The target is the DNA-directed RNA polymerase subunit Rpo11 from the DPANN group: MDIDVVEQKKNKIIFKLKGATHTLCNILKKELQEDSHVKVATYSIKHPLTSDPRFIVETDGEDIKKVLVSAAERIKKTSDKFLEAFKKEVK

The starting design is a 94-residue minibinder: VTKKEILKVAKIVNTIVNAQLDAFVRAITNDDDDDDDDDEEEERRILREALKKLIKRAKNIIKSLEEENDDDDEQIKKIIKLLKQLLIFLEMLI

Here is the predicted structure of the unmutated complex.
């Protein structure tokens, strides 16, 4: 998965996320939007079959890299919790 | 519906989700090794096709369970909820 930074400012980044799907982008957007330091988190895909997703993330002053890493870590944690819950239900 | 088969799928999905997000974090932090010009697109295509098949199977299992849940069984409801979450993660990867 490759990141192509389109624009980066102190509190704002616009980047393309090569190899990502609609669902990944939506989950990442949701996690970013739950961060109280994130003012804007959105993405678009102009051509779903050929285009890479394009994200816009804006913070209230928090480090852009930090909020992105934190969101990714929370998604991983959710996946781990899902697996553990599934193991308990299947026994 | 085979519980063991569903669990194997969940483990595979969890592993791939973690790997994809680890790659995302490495790309953001710019501390990744040079991952070179490997033939990644063919590998991604093969993986994507396998995931599409798993998605189709998961959807069929969910539908079958919903049709069989006459008594609104709480355990079946939990399994359906878990399978729907699994489907979300599967769709995340394609």
């Amino acid at each position: 998965m490759d990141i192509d930074v389109v624009e980066q400012k102190k509190n704002k980044i616009i980047f393309k996320l090569k190899g990502a799907t609609h669902t990944l982008c939506n989950i990442l957007k949701k996690e970013l939007q739950e961060d109280s330091h994130v003012k804007v988190a959105t993405y678009s895909i102009k051509h779903p079959l050929t285009s890479d997703p394009r994200f816009i993330v804006e913070t209230d002053g928090e480090d852009i890299k930090k909020v992105l890493v934190s969101a990714a870590e929370r998604i991983k944690k959710t996946s781990d919790k899902f697996l553990e819950a599934f193991k308990k239900e299947v026994k | 519906v085979t519980k063991k088969e569903i669990l194997k799928v969940a483990k595979i999905v969890n592993t791939i989700v973690n790997a994809q997000l680890d790659a995302f974090v490495r790309a953001i932090t710019n501390d990744d090794d040079d991952d070179d010009d490997d033939d990644e697109e063919e590998e991604r295509r093969i993986l994507r096709e396998a995931l599409k098949k798993l998605i189709k199977r998961a959807k069929n299992i969910i539908k079958s369970l919903e049709e069989e849940n006459d008594d609104d069984d709480e355990q079946i409801k939990k399994i359906i909820k878990l399978l729907k979450q699994l489907l979300i993660f599967l769709e995340m990867l394609i």

The site is mainly helical. It takes in the target's residues from Lys65 to Val90, a stretch around Thr21 and Leu24, and the beginning of the chain at Met1 and Ile3. The binder faces it chiefly with helices 1 and 3. Every structure and every change in binding described here comes from computation, not from measurement. Each step tries a swap in the binder and compares it with the baseline, the best design so far.

What does Thr29Asn do in helix 1?

Result: The design ranks about the same, and the baseline stands. Threonine only grazes the target's Lys65 and Val69, and asparagine does likewise. Exchanging small polar side chains at the rim of the interface seems to matter little.

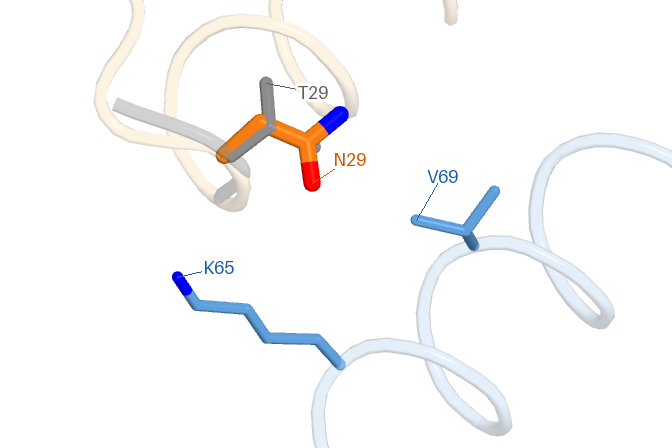
Thr29Asn beside the target's Lys65 and Val69, with the old side chain in gray, the new one in orange and target residues in blue. Each close-up shows one of several predicted models, with close polar atoms joined by dashes; only those that persist from model to model count as bonds in the text.

How does Glu91Arg, near the end of helix 3, fare?

Result: The ranking hardly moves, so glutamate stays. Glu91 hydrogen-bonds to the target's Thr21 through its backbone, whereas arginine merely brushes the target's Thr23. Elsewhere, the binder's Leu7 gains contact with the target's Phe86. Neither side chain forms a salt bridge with the target, which may be why reversing the charge has so little effect.

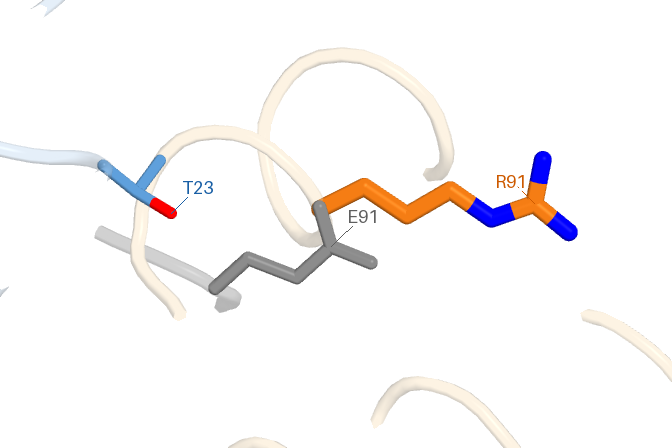
Glu91Arg with the target's Thr23.

What follows from Leu7Trp in helix 1?

Result: Predicted binding is essentially unchanged, and the swap is set aside. Leucine rests against the target's Lys87, while the broad tryptophan ring also reaches Leu83, Phe86 and Val90. There is room for the ring, but touching more of the target does not by itself improve a design.

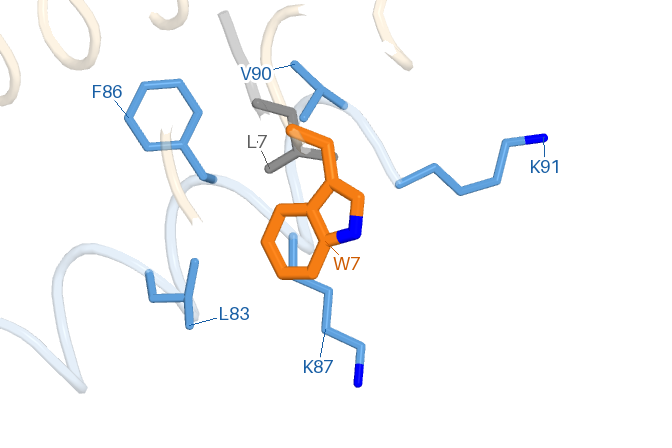
Leu7Trp with the target's Leu83, Phe86, Lys87, Val90 and Lys91.

How does the design respond to Ala27Tyr in helix 1?

Result: It is expected to be a weaker binder, so alanine stays. Alanine sits against the target's Ile3. Tyrosine keeps that contact and adds a hydrogen bond to the backbone of Ile3, while the binder's Gln20 loses touch with the target's Met1. The large ring may fit poorly against the start of the target chain, costing more than the new bond returns.

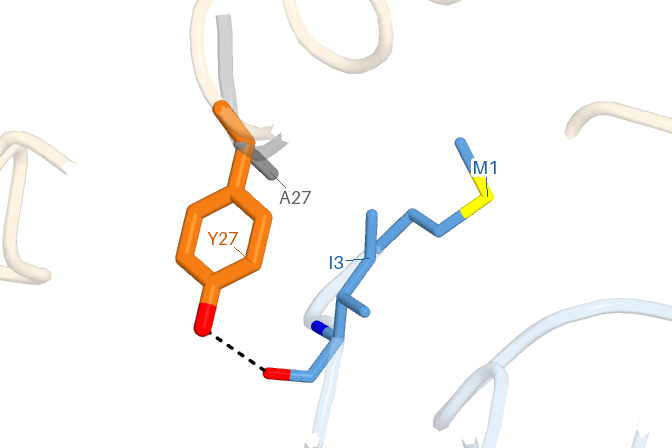
Ala27Tyr with the target's Met1 and Ile3.

What happens with Ala10Tyr, also in helix 1?

Result: This design ranks lower, and the baseline holds. Alanine contacts the target's Phe86, and tyrosine extends to Phe82 and Leu83 as well. The binder's Leu7 picks up the target's Val90, but its Val17 parts from the target's Ser79 and its Gln20 from Met1. A small side chain probably lets helix 1 lie close to the target, where a bulky one shifts it.

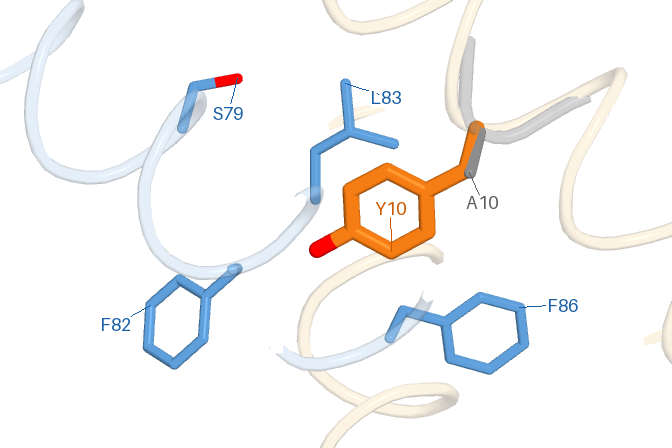
Ala10Tyr with the target's Ser79, Phe82, Leu83 and Phe86.

What is the effect of Gln85Leu in helix 3?

Result: The two designs rank about level, and glutamine is retained. Both side chains lean on the target's Phe82, so a fully nonpolar residue seems to offer that ring little that glutamine's carbon chain does not. The contact between the binder's Gln20 and the target's Met1 disappears here too, which suggests that its loss alone does not explain the tyrosine outcomes.

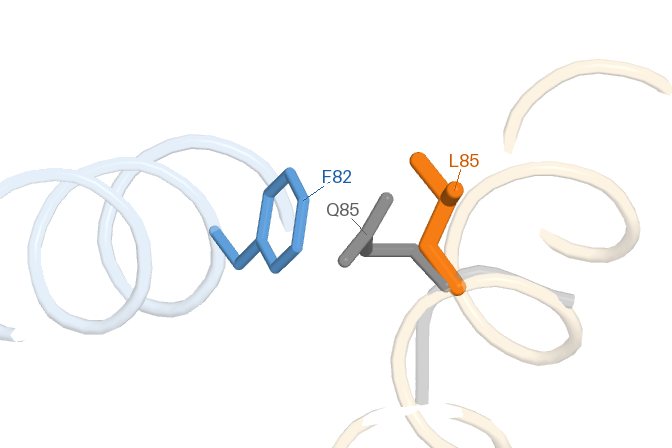
Gln85Leu with the target's Phe82.

And what of Gln85Met at the same position?

Result: Predicted binding stays about where it was, as does the baseline. Methionine also lies against the target's Phe82, while the binder's Phe89 loses that ring and its Met92 loses the target's Ile27. With glutamine, leucine and methionine faring alike, position 85 appears tolerant of medium-sized, uncharged side chains.

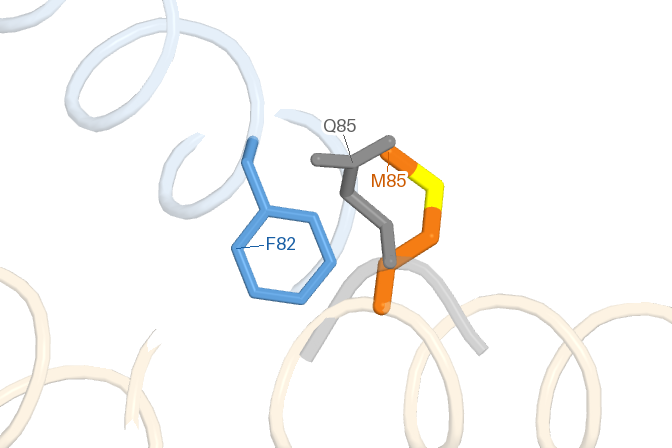
Gln85Met with the target's Phe82.

What does Leu93Phe do at the end of helix 3?

Result: The design is expected to be a stronger binder and becomes the baseline. Leucine has no consistent contact with the target, whereas phenylalanine lightly touches the target's Thr21 and Leu24. The binder's Gln20 loses contact with the target's Met1. The longer, flat ring may begin to cover nonpolar surface beyond leucine's reach, though such faint contacts explain the gain only in part.

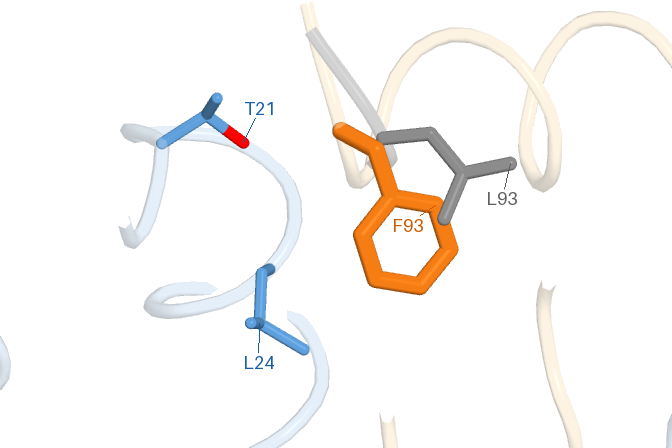
Leu93Phe with the target's Thr21 and Leu24.

How does Lys78Arg in helix 3 compare?

Result: It ranks on a par with the baseline and is not adopted at this step. Lysine already lies along the target's Glu89 and forms a salt bridge with it, and arginine does the same. The binder's Leu7 also gains the target's Phe86. With the charges already paired, a different positive group apparently has little to add.

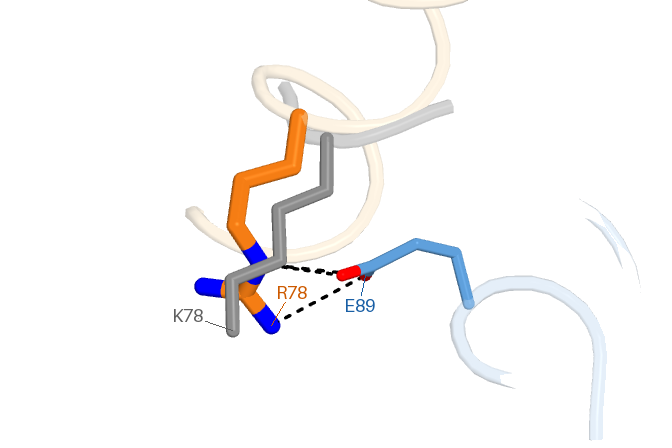
Lys78Arg with the target's Glu89, the old binder overlaid on the new pose.

What comes of Lys3Met at the start of helix 1?

Result: The ranking is much the same, so lysine remains. Either long side chain rests on the target's Val90, suggesting that this contact does not depend on the charge. Elsewhere, the binder's Asp22 is no longer near the like-charged Glu73 of the target, and its Phe89 leaves the target's Ser79, with no clear net effect.

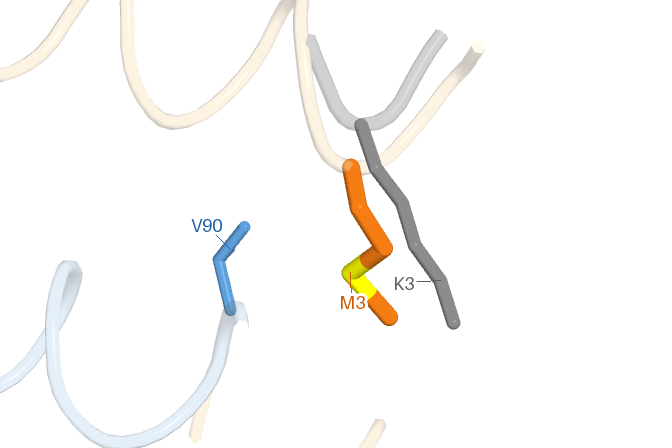
Lys3Met with the target's Val90.

How does Leu82Phe in helix 3 turn out?

Result: It ranks higher and is carried forward alongside Phe93. The binder's new phenylalanine meets the same target residues as leucine did: Phe82, Ala85, Phe86 and Glu89. A larger aromatic face plausibly fills this patch better and suits the target's own rings. The binder's Phe93 also settles against the target's Met1 and Leu24, although its Phe89 loses contact with Ser79.

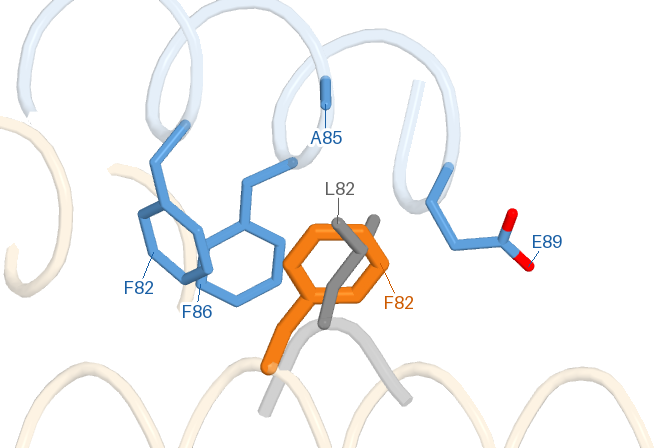
The binder's Leu82Phe with the target's Phe82, Ala85, Phe86 and Glu89.

What happens with Phe24Asn in helix 1?

Result: The design is expected to be a far weaker binder, and phenylalanine stays. The ring nestles among the target's Met1, Ile3, Leu17, Leu28 and Ala72, a hydrophobic pocket. With asparagine, the binder cannot be placed reliably on the target, so no new contacts can be described. A short polar amide would leave much of the pocket empty and be costly to bury, which suggests that Phe24 is an anchor.

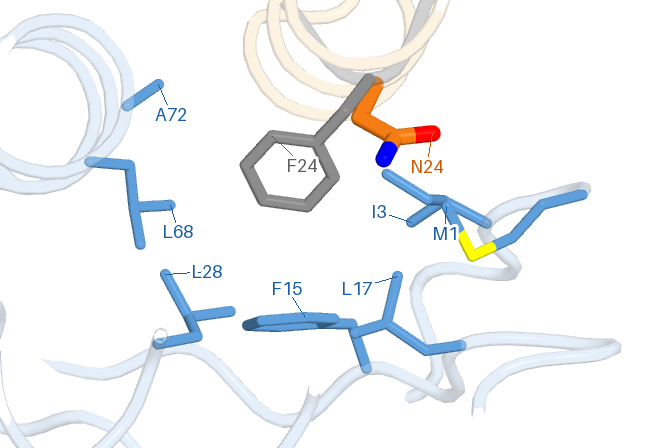
Phe24Asn with the target's Met1, Ile3, Phe15, Leu17, Leu28, Leu68 and Ala72.

What does Lys78Arg do on the present baseline?

Result: Here it ranks higher, and Arg78 joins Phe82 and Phe93 in the baseline. In the design carrying Leu82Phe, lysine touches the target's Glu89 but lacks the salt bridge. Arginine makes both contacts, and the binder's Phe89 regains the target's Ser79. Its longer reach and broad charged group probably restore a pairing that lysine could manage in the earlier design. The value of a swap can depend on its neighbours.

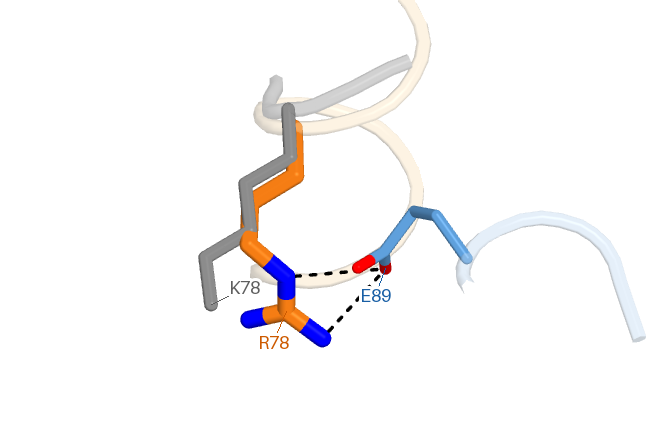
Lys78Arg with the target's Glu89.

How does Val17Leu in helix 1 fare?

Result: It ranks far lower and is dropped. Valine and leucine both touch the target's Ser79, but contacts go missing elsewhere. The binder's Gln20 loses its hydrogen bond to the backbone of the target's Met1, its Ile79 leaves the target's Phe86, and its Phe89 leaves Ser79. The space here is probably tight enough that one extra carbon and a different branching pattern disturb both contacting helices.

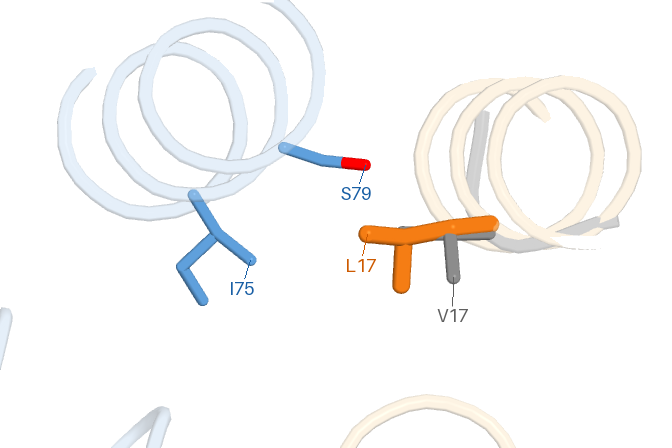
Val17Leu with the target's Ile75 and Ser79.

What about Asn18His, one residue along?

Result: The design is expected to be a weaker binder, so asparagine is kept. Both side chains lie against the target's Lys76 and hydrogen-bond to its Asp80, while the binder's Phe24 loses contact with the target's Phe15. The bulkier ring may nudge helix 1, but the nearly unchanged local contacts leave the cause uncertain.

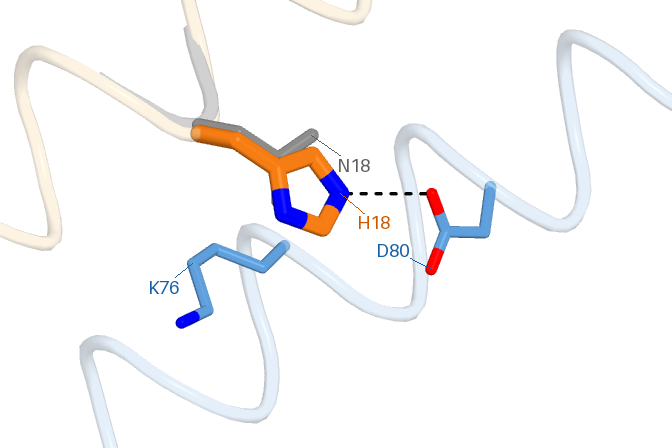
Asn18His with the target's Lys76 and Asp80.

What is the effect of Ile6Leu in helix 1?

Result: The ranking falls a long way, and isoleucine stays. The two residues are the same size, and both touch the target's Phe86. Yet with leucine the binder's Gln20 loses its hydrogen bond to the backbone of the target's Met1, and its Phe24 loses the target's Phe15 and Leu68. Moving the branch point may reseat the helix, with effects several turns away, though the local contact gives no sign of so large a drop.

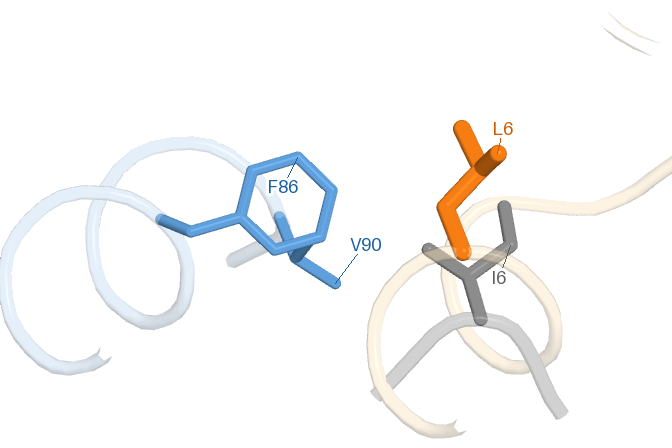
Ile6Leu with the target's Phe86 and Val90.

How does the design respond to Arg44Met in helix 2?

Result: It is expected to be a much weaker binder, and the baseline is unchanged. Arginine only skims the target's Lys18 and Gly19, and methionine makes no lasting contact. The binder's Gln20 loses its bond to the backbone of the target's Met1, and its Phe93 comes away from the target's Leu24. Arginine's slight contacts do not account for the size of the fall. Its charge may help organize the binder, which has a long acidic stretch just before it.

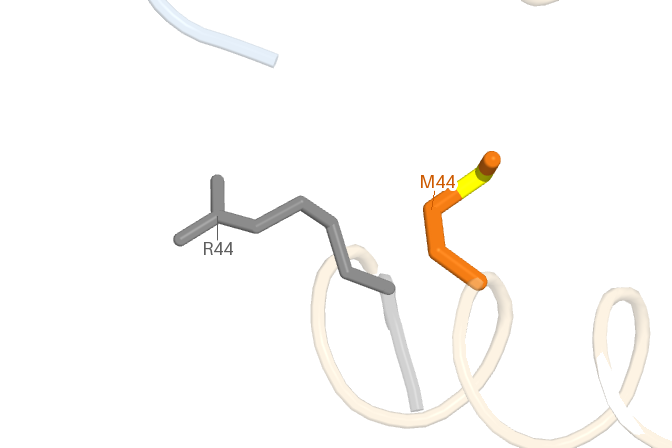
Arg44Met, with the old binder overlaid on the new pose and no target residue near enough to be drawn.

The best design overall carries Leu93Phe, Leu82Phe and Lys78Arg. It ranks far higher than the starting design, and its interface is predicted with confidence. Its sequence is: VTKKEILKVAKIVNTIVNAQLDAFVRAITNDDDDDDDDDEEEERRILREALKKLIKRAKNIIKSLEEENDDDDEQIKRIIKFLKQLLIFLEMFI

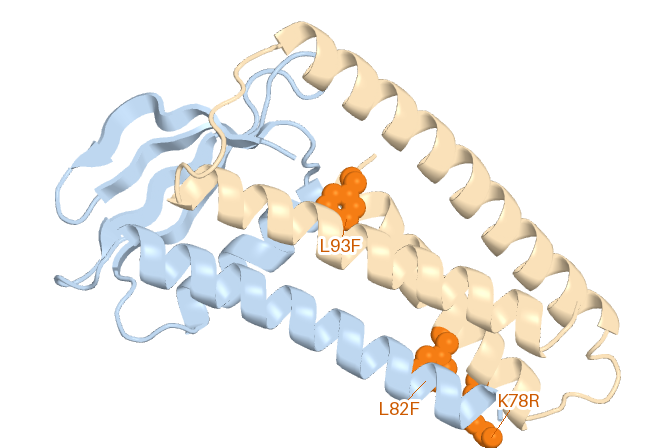
The whole final complex, with the target in pale blue, the binder in pale orange and the side chains that differ from the start as orange spheres.

Against this target, the predictions favor aromatic side chains at three binder positions. Phe24 fills the hydrophobic pocket around the target's Ile3, Leu17 and Ala72, Phe82 meets the target's Phe82 and Phe86, and Phe93 reaches the target's Leu24. Alongside Phe82, they favor arginine at binder position 78, paired with the target's Glu89.

Along helix 1, they favor a close fit: the beta-branched Ile6 and Val17, small alanines at 10 and 27, and the compact Asn18 bonded to the target's Asp80. The modelled interface also includes hydrogen bonds from the binder's Asn14 to the target's Ser79 and Asp80, and a salt bridge from its Asp22 to the target's Lys76, though no swap tests these. Binder positions 3, 7, 29, 85 and 91 tolerate the alternatives tried without gaining from them.

The predictions argue against a small polar residue at binder position 24, bulky rings at 10, 18 and 27, leucine at 6 or 17, and methionine in place of Arg44, even though that arginine lies at the edge of the site.